Side-chain preferences in an antibody interface with a MaoC-like protein

An aspartate, flanked by a glutamine and a second aspartate, sits in a loop of the target, a MaoC-like domain-containing protein from Actinomycetes. This acidic loop and the neighbouring strands form the site addressed by an antibody Fv. All structures and binding effects described here are inferred by computation, and none is measured.

Target sequence: MFDQHLSVGDFRESTGRTVSESDLGTWAGLVHDYTRLHFDKAHMAGSPFERPIAHGYIALNWTIGLMFPDHAAWYAPDGADLARRWSDVRFLAPVFVGDTLTCRRTVTAVAAEEVHFSVQMTKQDDTVVLTGTEVLGSGSKKVN

Starting design: VH: QVQLQQSGPELEKPGASVKISCKASGYTDDTDAMNWVKQSHGKSLEWIGLIILGNGRTSYNQKFRGKATLTVDKSSSTAYMDLLSLTSEDSAVYFCARFSRREGRRMYWGSGTPVTVSS VL: DIELTQSPAIMSASPGEKVTMTCSASSSVVNVHWYQQKSGTSPKRWIYDTSMLASGVPGRFSGSGSGNSYSLTISSVEAEDDATYYCQQVLENSRTFGSGTKVEIK

The two are predicted to dock like this:
Amino acid sequence: MFDQHLSVGDFRESTGRTVSESDLGTWAGLVHDYTRLHFDKAHMAGSPFERPIAHGYIALNWTIGLMFPDHAAWYAPDGADLARRWSDVRFLAPVFVGDTLTCRRTVTAVAAEEVHFSVQMTKQDDTVVLTGTEVLGSGSKKVN
Amino acid sequence: QVQLQQSGPELEKPGASVKISCKASGYTDDTDAMNWVKQSHGKSLEWIGLIILGNGRTSYNQKFRGKATLTVDKSSSTAYMDLLSLTSEDSAVYFCARFSRREGRRMYWGSGTPVTVSS
Amino acid sequence: DIELTQSPAIMSASPGEKVTMTCSASSSVVNVHWYQQKSGTSPKRWIYDTSMLASGVPGRFSGSGSGNSYSLTISSVEAEDDATYYCQQVLENSRTFGSGTKVEIK
Repeated sequence: MFDQHLSVGDFRESTGRTVSESDLGTWAGLVHDYTRLHFDKAHMAGSPFERPIAHGYIALNWTIGLMFPDHAAWYAPDGADLARRWSDVRFLAPVFVGDTLTCRRTVTAVAAEEVHFSVQMTKQDDTVVLTGTEVLGSGSKKVN
Repeated sequence: QVQLQQSGPELEKPGASVKISCKASGYTDDTDAMNWVKQSHGKSLEWIGLIILGNGRTSYNQKFRGKATLTVDKSSSTAYMDLLSLTSEDSAVYFCARFSRREGRRMYWGSGTPVTVSS
Repeated sequence: DIELTQSPAIMSASPGEKVTMTCSASSSVVNVHWYQQKSGTSPKRWIYDTSMLASGVPGRFSGSGSGNSYSLTISSVEAEDDATYYCQQVLENSRTFGSGTKVEIK
């Protein structure tokens, strides 16, 4: 029962993780995205960004990794299986190698079987790089 | 507790340059961002830019490109701001402000460095 | 640049009154930060991410808003709240501050 231990306005922030060139290479190998936006220093030197940018999906994916497992215990202290939905994911600023990302989840709505989070990823200079809405539901199935 | 110690007041003539220092006492994190903010007398705050203490990477308000240059000396934990080609419009108090993600997204402010440009 | 217009520019209040000030952005932003500056001192970050109170900020302060309209509320003002309050956007790299709302406590 989410509404027995969570209230609107409750939040948690992760520790930080610095984006490395290895992180970009690993993500690219996993998803087959080697576009020059991410890897071509000569091409990007002439762009408004002046250097390659990290894949946006790294920031999205790290909203889970940075919060697990300590913050999962916060909203699911009994370890229940949860159905997860995302909406309105926005990529708002570039992330560069050397930037340190921190995630925050804030409760925006809560009911017995469902909680809504505003999710925000920021870098070390207070820039918001990603926002999204995350909804967790008590969707466990009983198995014979 | 980290304190920021800014250099003292400056009185300069038009066309001169000035270098303002901001020294962090205590531990700082390589990811900390030292912000610089201008406040003209009786006016609002203007963000000039920031510098990341660990790697020296800068980000500038476009309005201040060519006017302000931010540097850091990691060994002394001191950030610097150079103001070039001073005019009377540059007369203001200049604050440094250290943003620290590691310290719960806290911001620590220096006491400000007054700069007066007069002939 | 995204411009932030604060209203009112100046207000007076007696201790115990509720005070609300607004910050309007010229285009949508994700969050605003609020700063308190007392006369002759450095600014302090007062509220971050629209509604999060900075460490040590009294519970009588609150922030709200979304898109291009944000507000700071003091539920019951006290003499120590006499200050100028600035909002700031950090979506664009200009990181624009608002014009400020000066609160005078009588």

HC and LC denote the antibody's heavy and light chains, and numbering runs sequentially along each chain rather than by an antibody convention. Each trial mutates the incumbent, the best design so far, and is compared with it.

1. HC N55G with LC R95P greatly reduces predicted binding. HC N55, in CDR-H2, has no stable contact, whereas LC R95, in CDR-L3, forms a salt bridge with target D125 and hydrogen bonds to its backbone and to target T127. Proline can supply none of these, a plausible cause, although the variant cannot be placed reliably and the mutations are not separated.

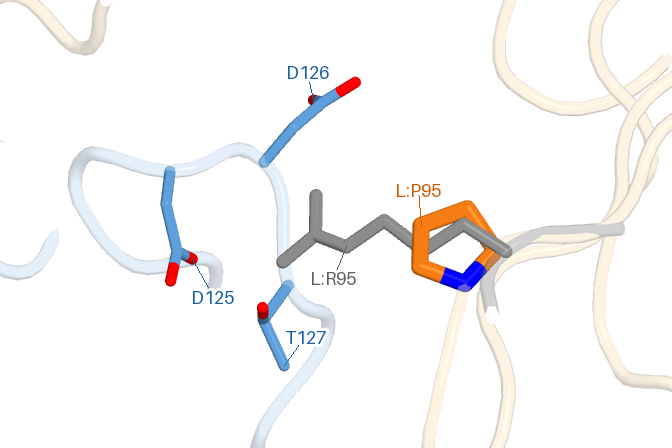
LC R95P, laid onto the earlier design's pose, near target D125, D126 and T127, with the old side chain gray, the new one orange and target residues blue. Only one of the repeated predictions is pictured each time, with dashes for its possible hydrogen bonds; some don't hold up in repeat predictions, and the text doesn't count them.

2. With LC N31Q and LC V90I, predicted binding is improved. In CDR-L1, the longer glutamine turns a marginal contact with target Q120 into a hydrogen bond. In CDR-L3, isoleucine rests against target D126, which valine only grazes. Added reach may help at either position, and both mutations enter the incumbent.

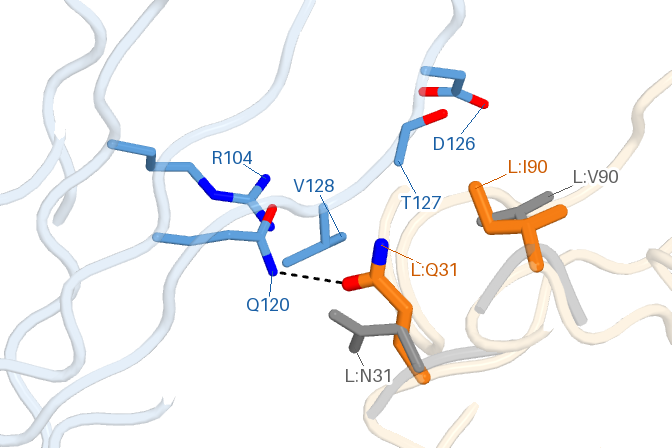
LC N31Q and LC V90I with target Q120, D126 and T127.

3. Combining HC F99H and LC I90T reduces predicted binding. The CDR-H3 phenylalanine lies against target D125 and D126; histidine instead hydrogen bonds to D126 and the backbone of target Q124. Threonine adds a bond to the D126 backbone, while HC T31 loses contact with Q124. The new bonds apparently do not repay the loss of nonpolar surface, and the pair is discarded.

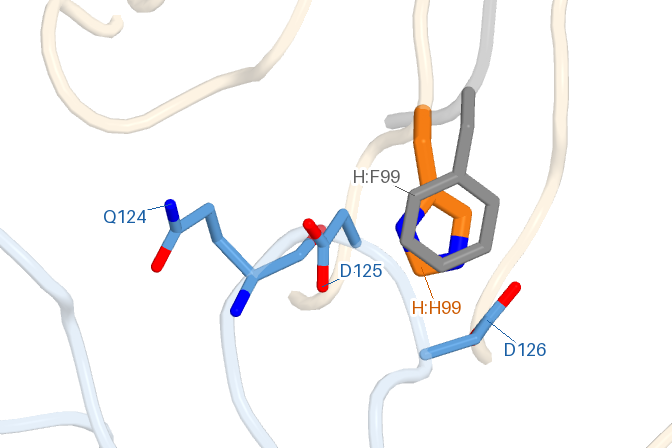
HC F99H with target Q124, D125 and D126.

4. Predicted binding is reduced by HC L50N with LC R95Y. In CDR-H2, asparagine replaces leucine's packing against target D125 with a hydrogen bond. Tyrosine still bonds to target D125 and T127 but lacks arginine's salt bridge and backbone bond. Elsewhere, HC R101 gains a salt bridge with target D126, and LC D49 approaches the like charge of target E13. Either mutation could explain the loss, and neither is kept.

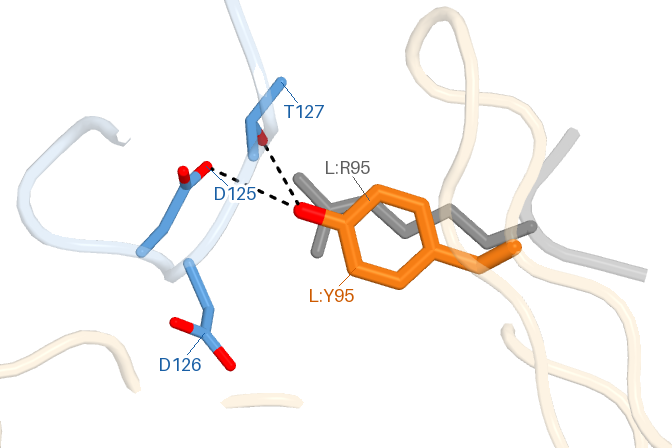
LC R95Y with target D125, D126 and T127.

5. LC M52R leaves predicted binding essentially unchanged. This CDR-L2 position keeps its contact with target F11 and now also lies against target R104, bringing two positive charges together. Extra packing and repulsion may offset each other. The incumbent retains methionine.

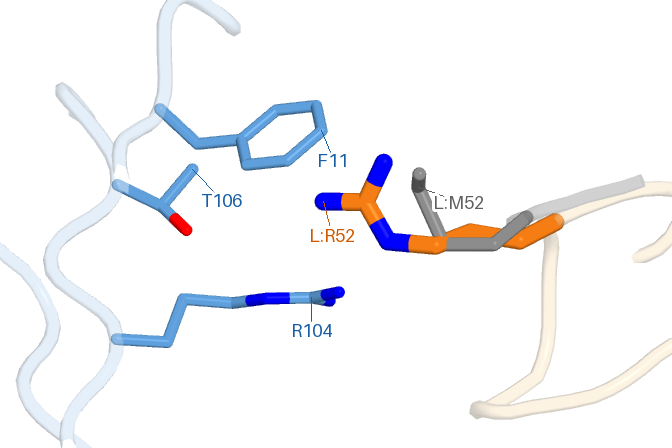
LC M52R with target F11, R104 and T106.

6. Under HC F99K, predicted binding is greatly reduced. Lysine forms a salt bridge with target D126 but gives up the ring's contact with target D125. HC T31 also leaves target Q124, and HC R101 loses its salt bridge to target E13 and trades packing against target T102 for a hydrogen bond. A complementary charge seems a poor substitute for the broad phenyl ring, which is retained.

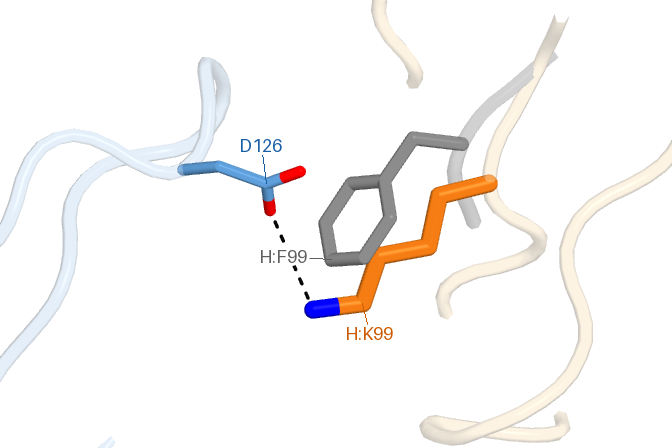
HC F99K with target D126, the old binder laid onto the new pose.

7. LC R95V sharply reduces predicted binding and is rejected. Valine is short and nonpolar, unable to reproduce arginine's bonds to target D125 and T127, and the model finds no dependable arrangement of the complex. Made alone, this mutation shows that the design relies on the arginine.

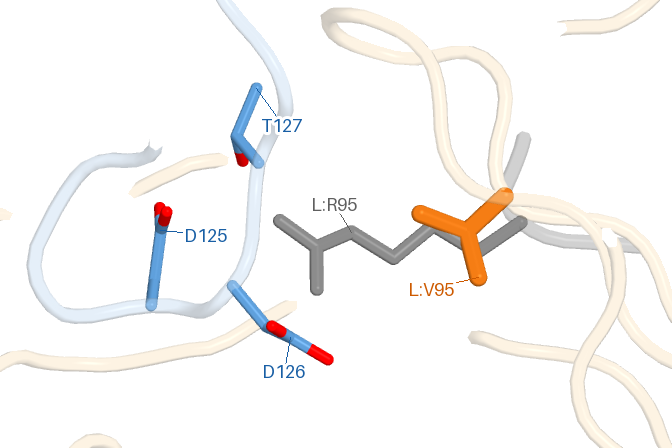
LC R95V with target D125, D126 and T127.

8. With HC L50W, predicted binding is reduced. Tryptophan keeps leucine's contact with target D125 and adds a hydrogen bond, and LC R95 also settles against D125. However, HC F99 loses D125, HC T31 loses target Q124, and the salt bridge from HC R101 to target E13 disappears. The bulky indole probably displaces its neighbours, and leucine stays.

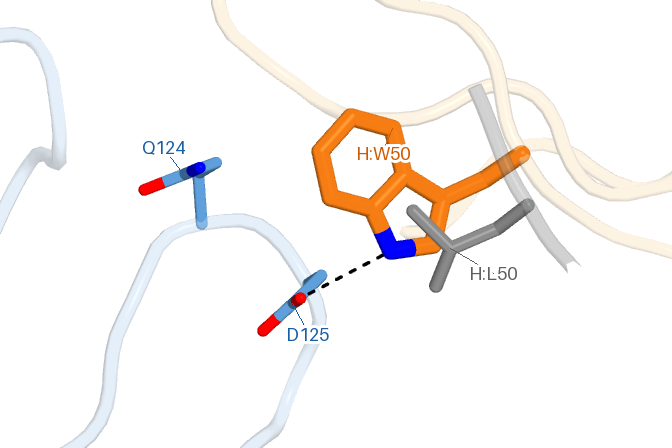
HC L50W with target Q124 and D125.

9. HC F99G together with LC R95G greatly reduces predicted binding. The ring covering target D125 and D126 and the arginine bonded to target D125 and T127 are both removed, and no trustworthy complex emerges. This agrees with the single substitutions at both positions, though glycine's flexibility may also contribute. The incumbent stands.

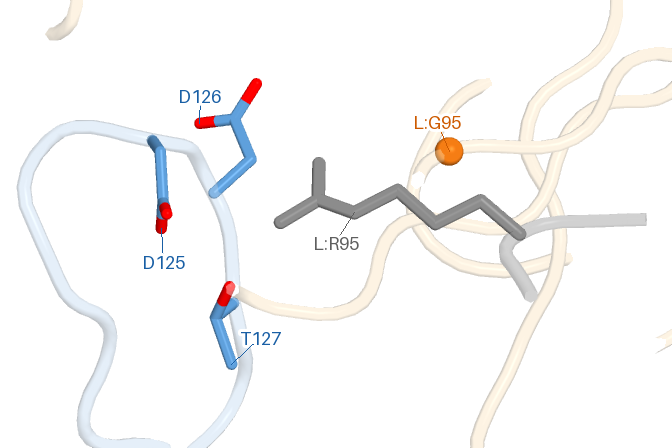
LC R95G with target D125, D126 and T127.

10. Predicted binding is improved by LC L91N. The CDR-L3 leucine contacts target L92, while asparagine only brushes target T127. The gains appear elsewhere: LC V30 meets target V128, LC I90 reaches T127, and LC R95 nestles against target D125. Removing the leucine may let the light chain seat more closely. The mutation joins the incumbent.

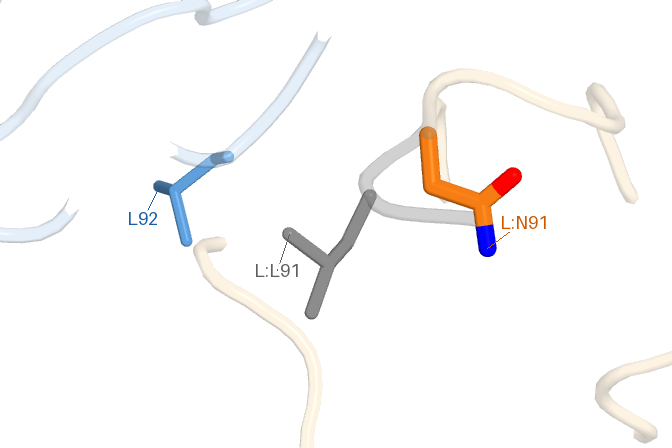
LC L91N with target L92.

11. For HC I52T with LC R95N, predicted binding is greatly reduced. Threonine in CDR-H2 retains little of isoleucine's contact with target Q124, and asparagine keeps none of arginine's interactions. HC A33 and HC F99 lose target D125 and HC T31 loses Q124, although HC R105 gains packing against target E13. Trial 7 makes the missing arginine the likelier cause, and both mutations are dropped.

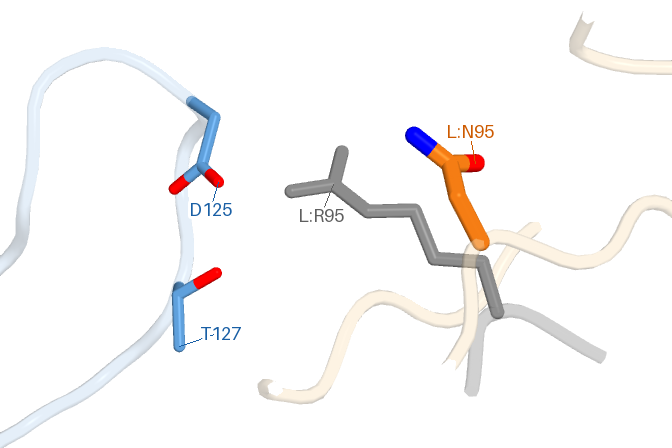
LC R95N with target D125 and T127.

12. LC M52R, made on the updated incumbent, leaves predicted binding about the same. Arginine contacts target F11 as methionine does, and again sits near the positive charge of target R104. The position seems to tolerate either long side chain, and methionine remains.

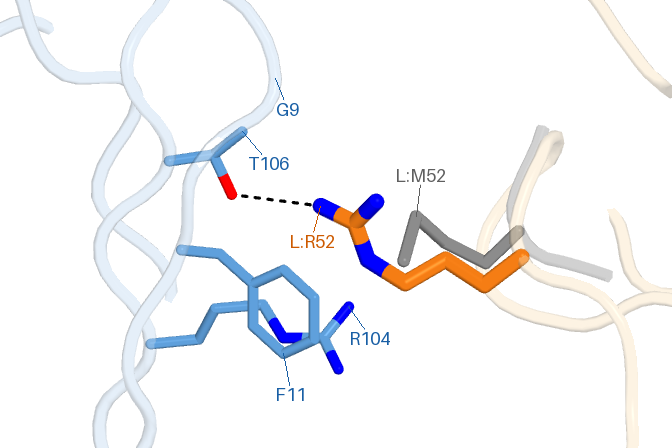
LC M52R with target G9, F11, R104 and T106.

13. After HC A33V, predicted binding is effectively unchanged. In CDR-H1, valine extends alanine's contact with target D125 to target Q124, and HC R57 meets target F96. Against this, HC T31 loses Q124 and HC R101 its salt bridge with target E13. These shifts may cancel, and the mutation is not adopted.

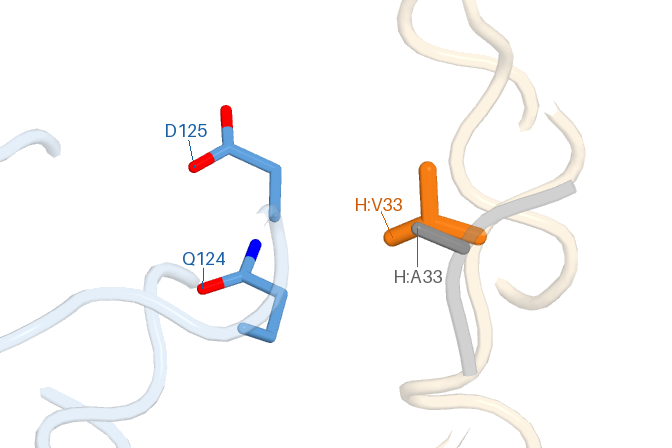
HC A33V with target Q124 and D125.

14. HC I52V with HC R101S makes no appreciable difference to predicted binding. Valine preserves the contact with target Q124. In CDR-H3, serine forfeits arginine's salt bridge with target E13, packing against target T102 and hydrogen bond to target T122. HC T31 and LC V30 lose contacts too, while LC D49 moves away from the like charge of target D126. The contacts do not readily explain why so much loss is tolerated. The incumbent is unaltered.

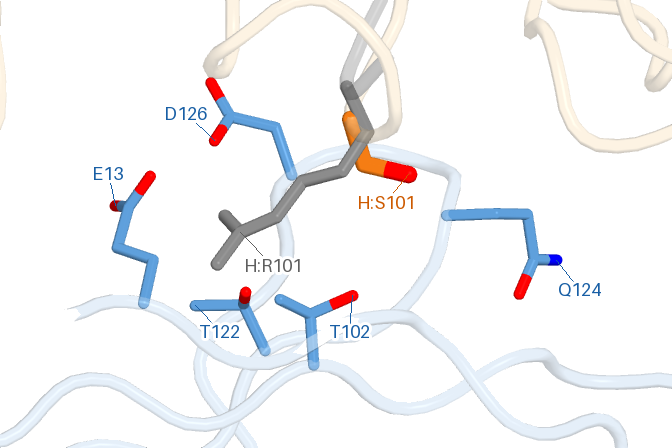
HC R101S with target E13, T102, T122 and Q124.

15. HC R101Y with LC M52R improves predicted binding. Tyrosine exchanges the salt bridge to target E13 for a hydrogen bond and lies across both target T102 and T122, while LC R52 contacts target F11 near target R104. Since LC M52R alone is neutral on this incumbent, the tyrosine probably supplies the gain, its flat ring suiting the threonine surface of the strands. Both mutations are carried forward.

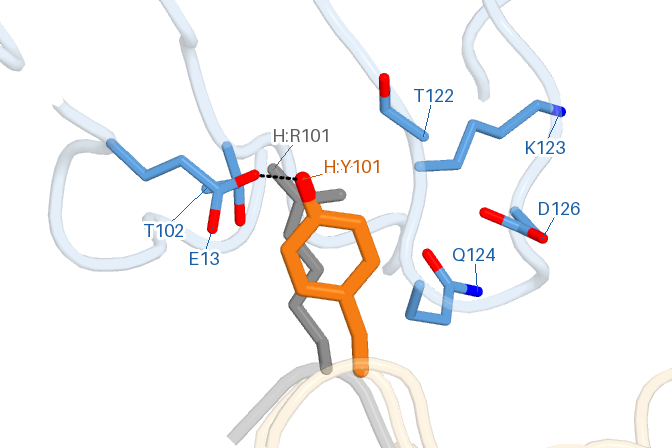
HC R101Y with target E13, T102 and T122.

16. With LC Q31N and LC E92A, predicted binding is about unchanged. Asparagine now makes the same hydrogen bond to target Q120 as glutamine, so the longer amide appears unnecessary in this setting. In CDR-L3, alanine keeps glutamate's contact with target A93 but loses target P94, at no evident net cost. Neither mutation is retained.

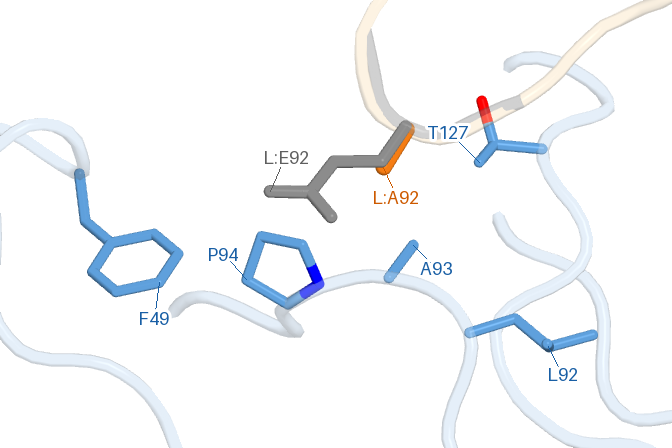
LC E92A with target L92, A93 and P94.

The best design is that of trial 15, carrying HC R101Y and LC N31Q, M52R, V90I and L91N. Its predicted binding is greatly improved over the start, and its interface is modelled with confidence.

Final design: VH: QVQLQQSGPELEKPGASVKISCKASGYTDDTDAMNWVKQSHGKSLEWIGLIILGNGRTSYNQKFRGKATLTVDKSSSTAYMDLLSLTSEDSAVYFCARFSYREGRRMYWGSGTPVTVSS VL: DIELTQSPAIMSASPGEKVTMTCSASSSVVQVHWYQQKSGTSPKRWIYDTSRLASGVPGRFSGSGSGNSYSLTISSVEAEDDATYYCQQINENSRTFGSGTKVEIK

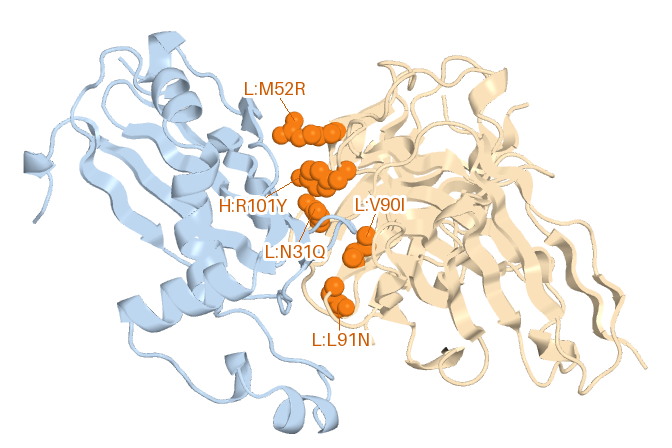
The whole final complex, with the target pale blue, the binder pale orange and side chains differing from the start as orange spheres.

The predictions favor a binder centred on the target loop from Q124 to T127. LC 95 needs arginine, which engages target D125 and T127. Around it, the preferred side chains are nonpolar: phenylalanine at HC 99, leucine at HC 50, isoleucine at LC 90, and isoleucine or valine at HC 52. Salt bridges from HC R105 and LC R45 to target D126, HC R57 to target D99 and LC D49 to target R104 appear in both the starting and final designs, but are untested.

Beyond the loop, the predictions favor tyrosine at HC 101 over target T102 and T122, an amide at LC 31 facing target Q120, and asparagine over leucine at LC 91. HC 33, LC 52 and LC 92 tolerate the alternatives tried. They disfavor replacing LC R95, enlarging HC 50 to tryptophan, and trading the nonpolar cover of target D125 and D126 for polar or charged groups, even where these make new bonds.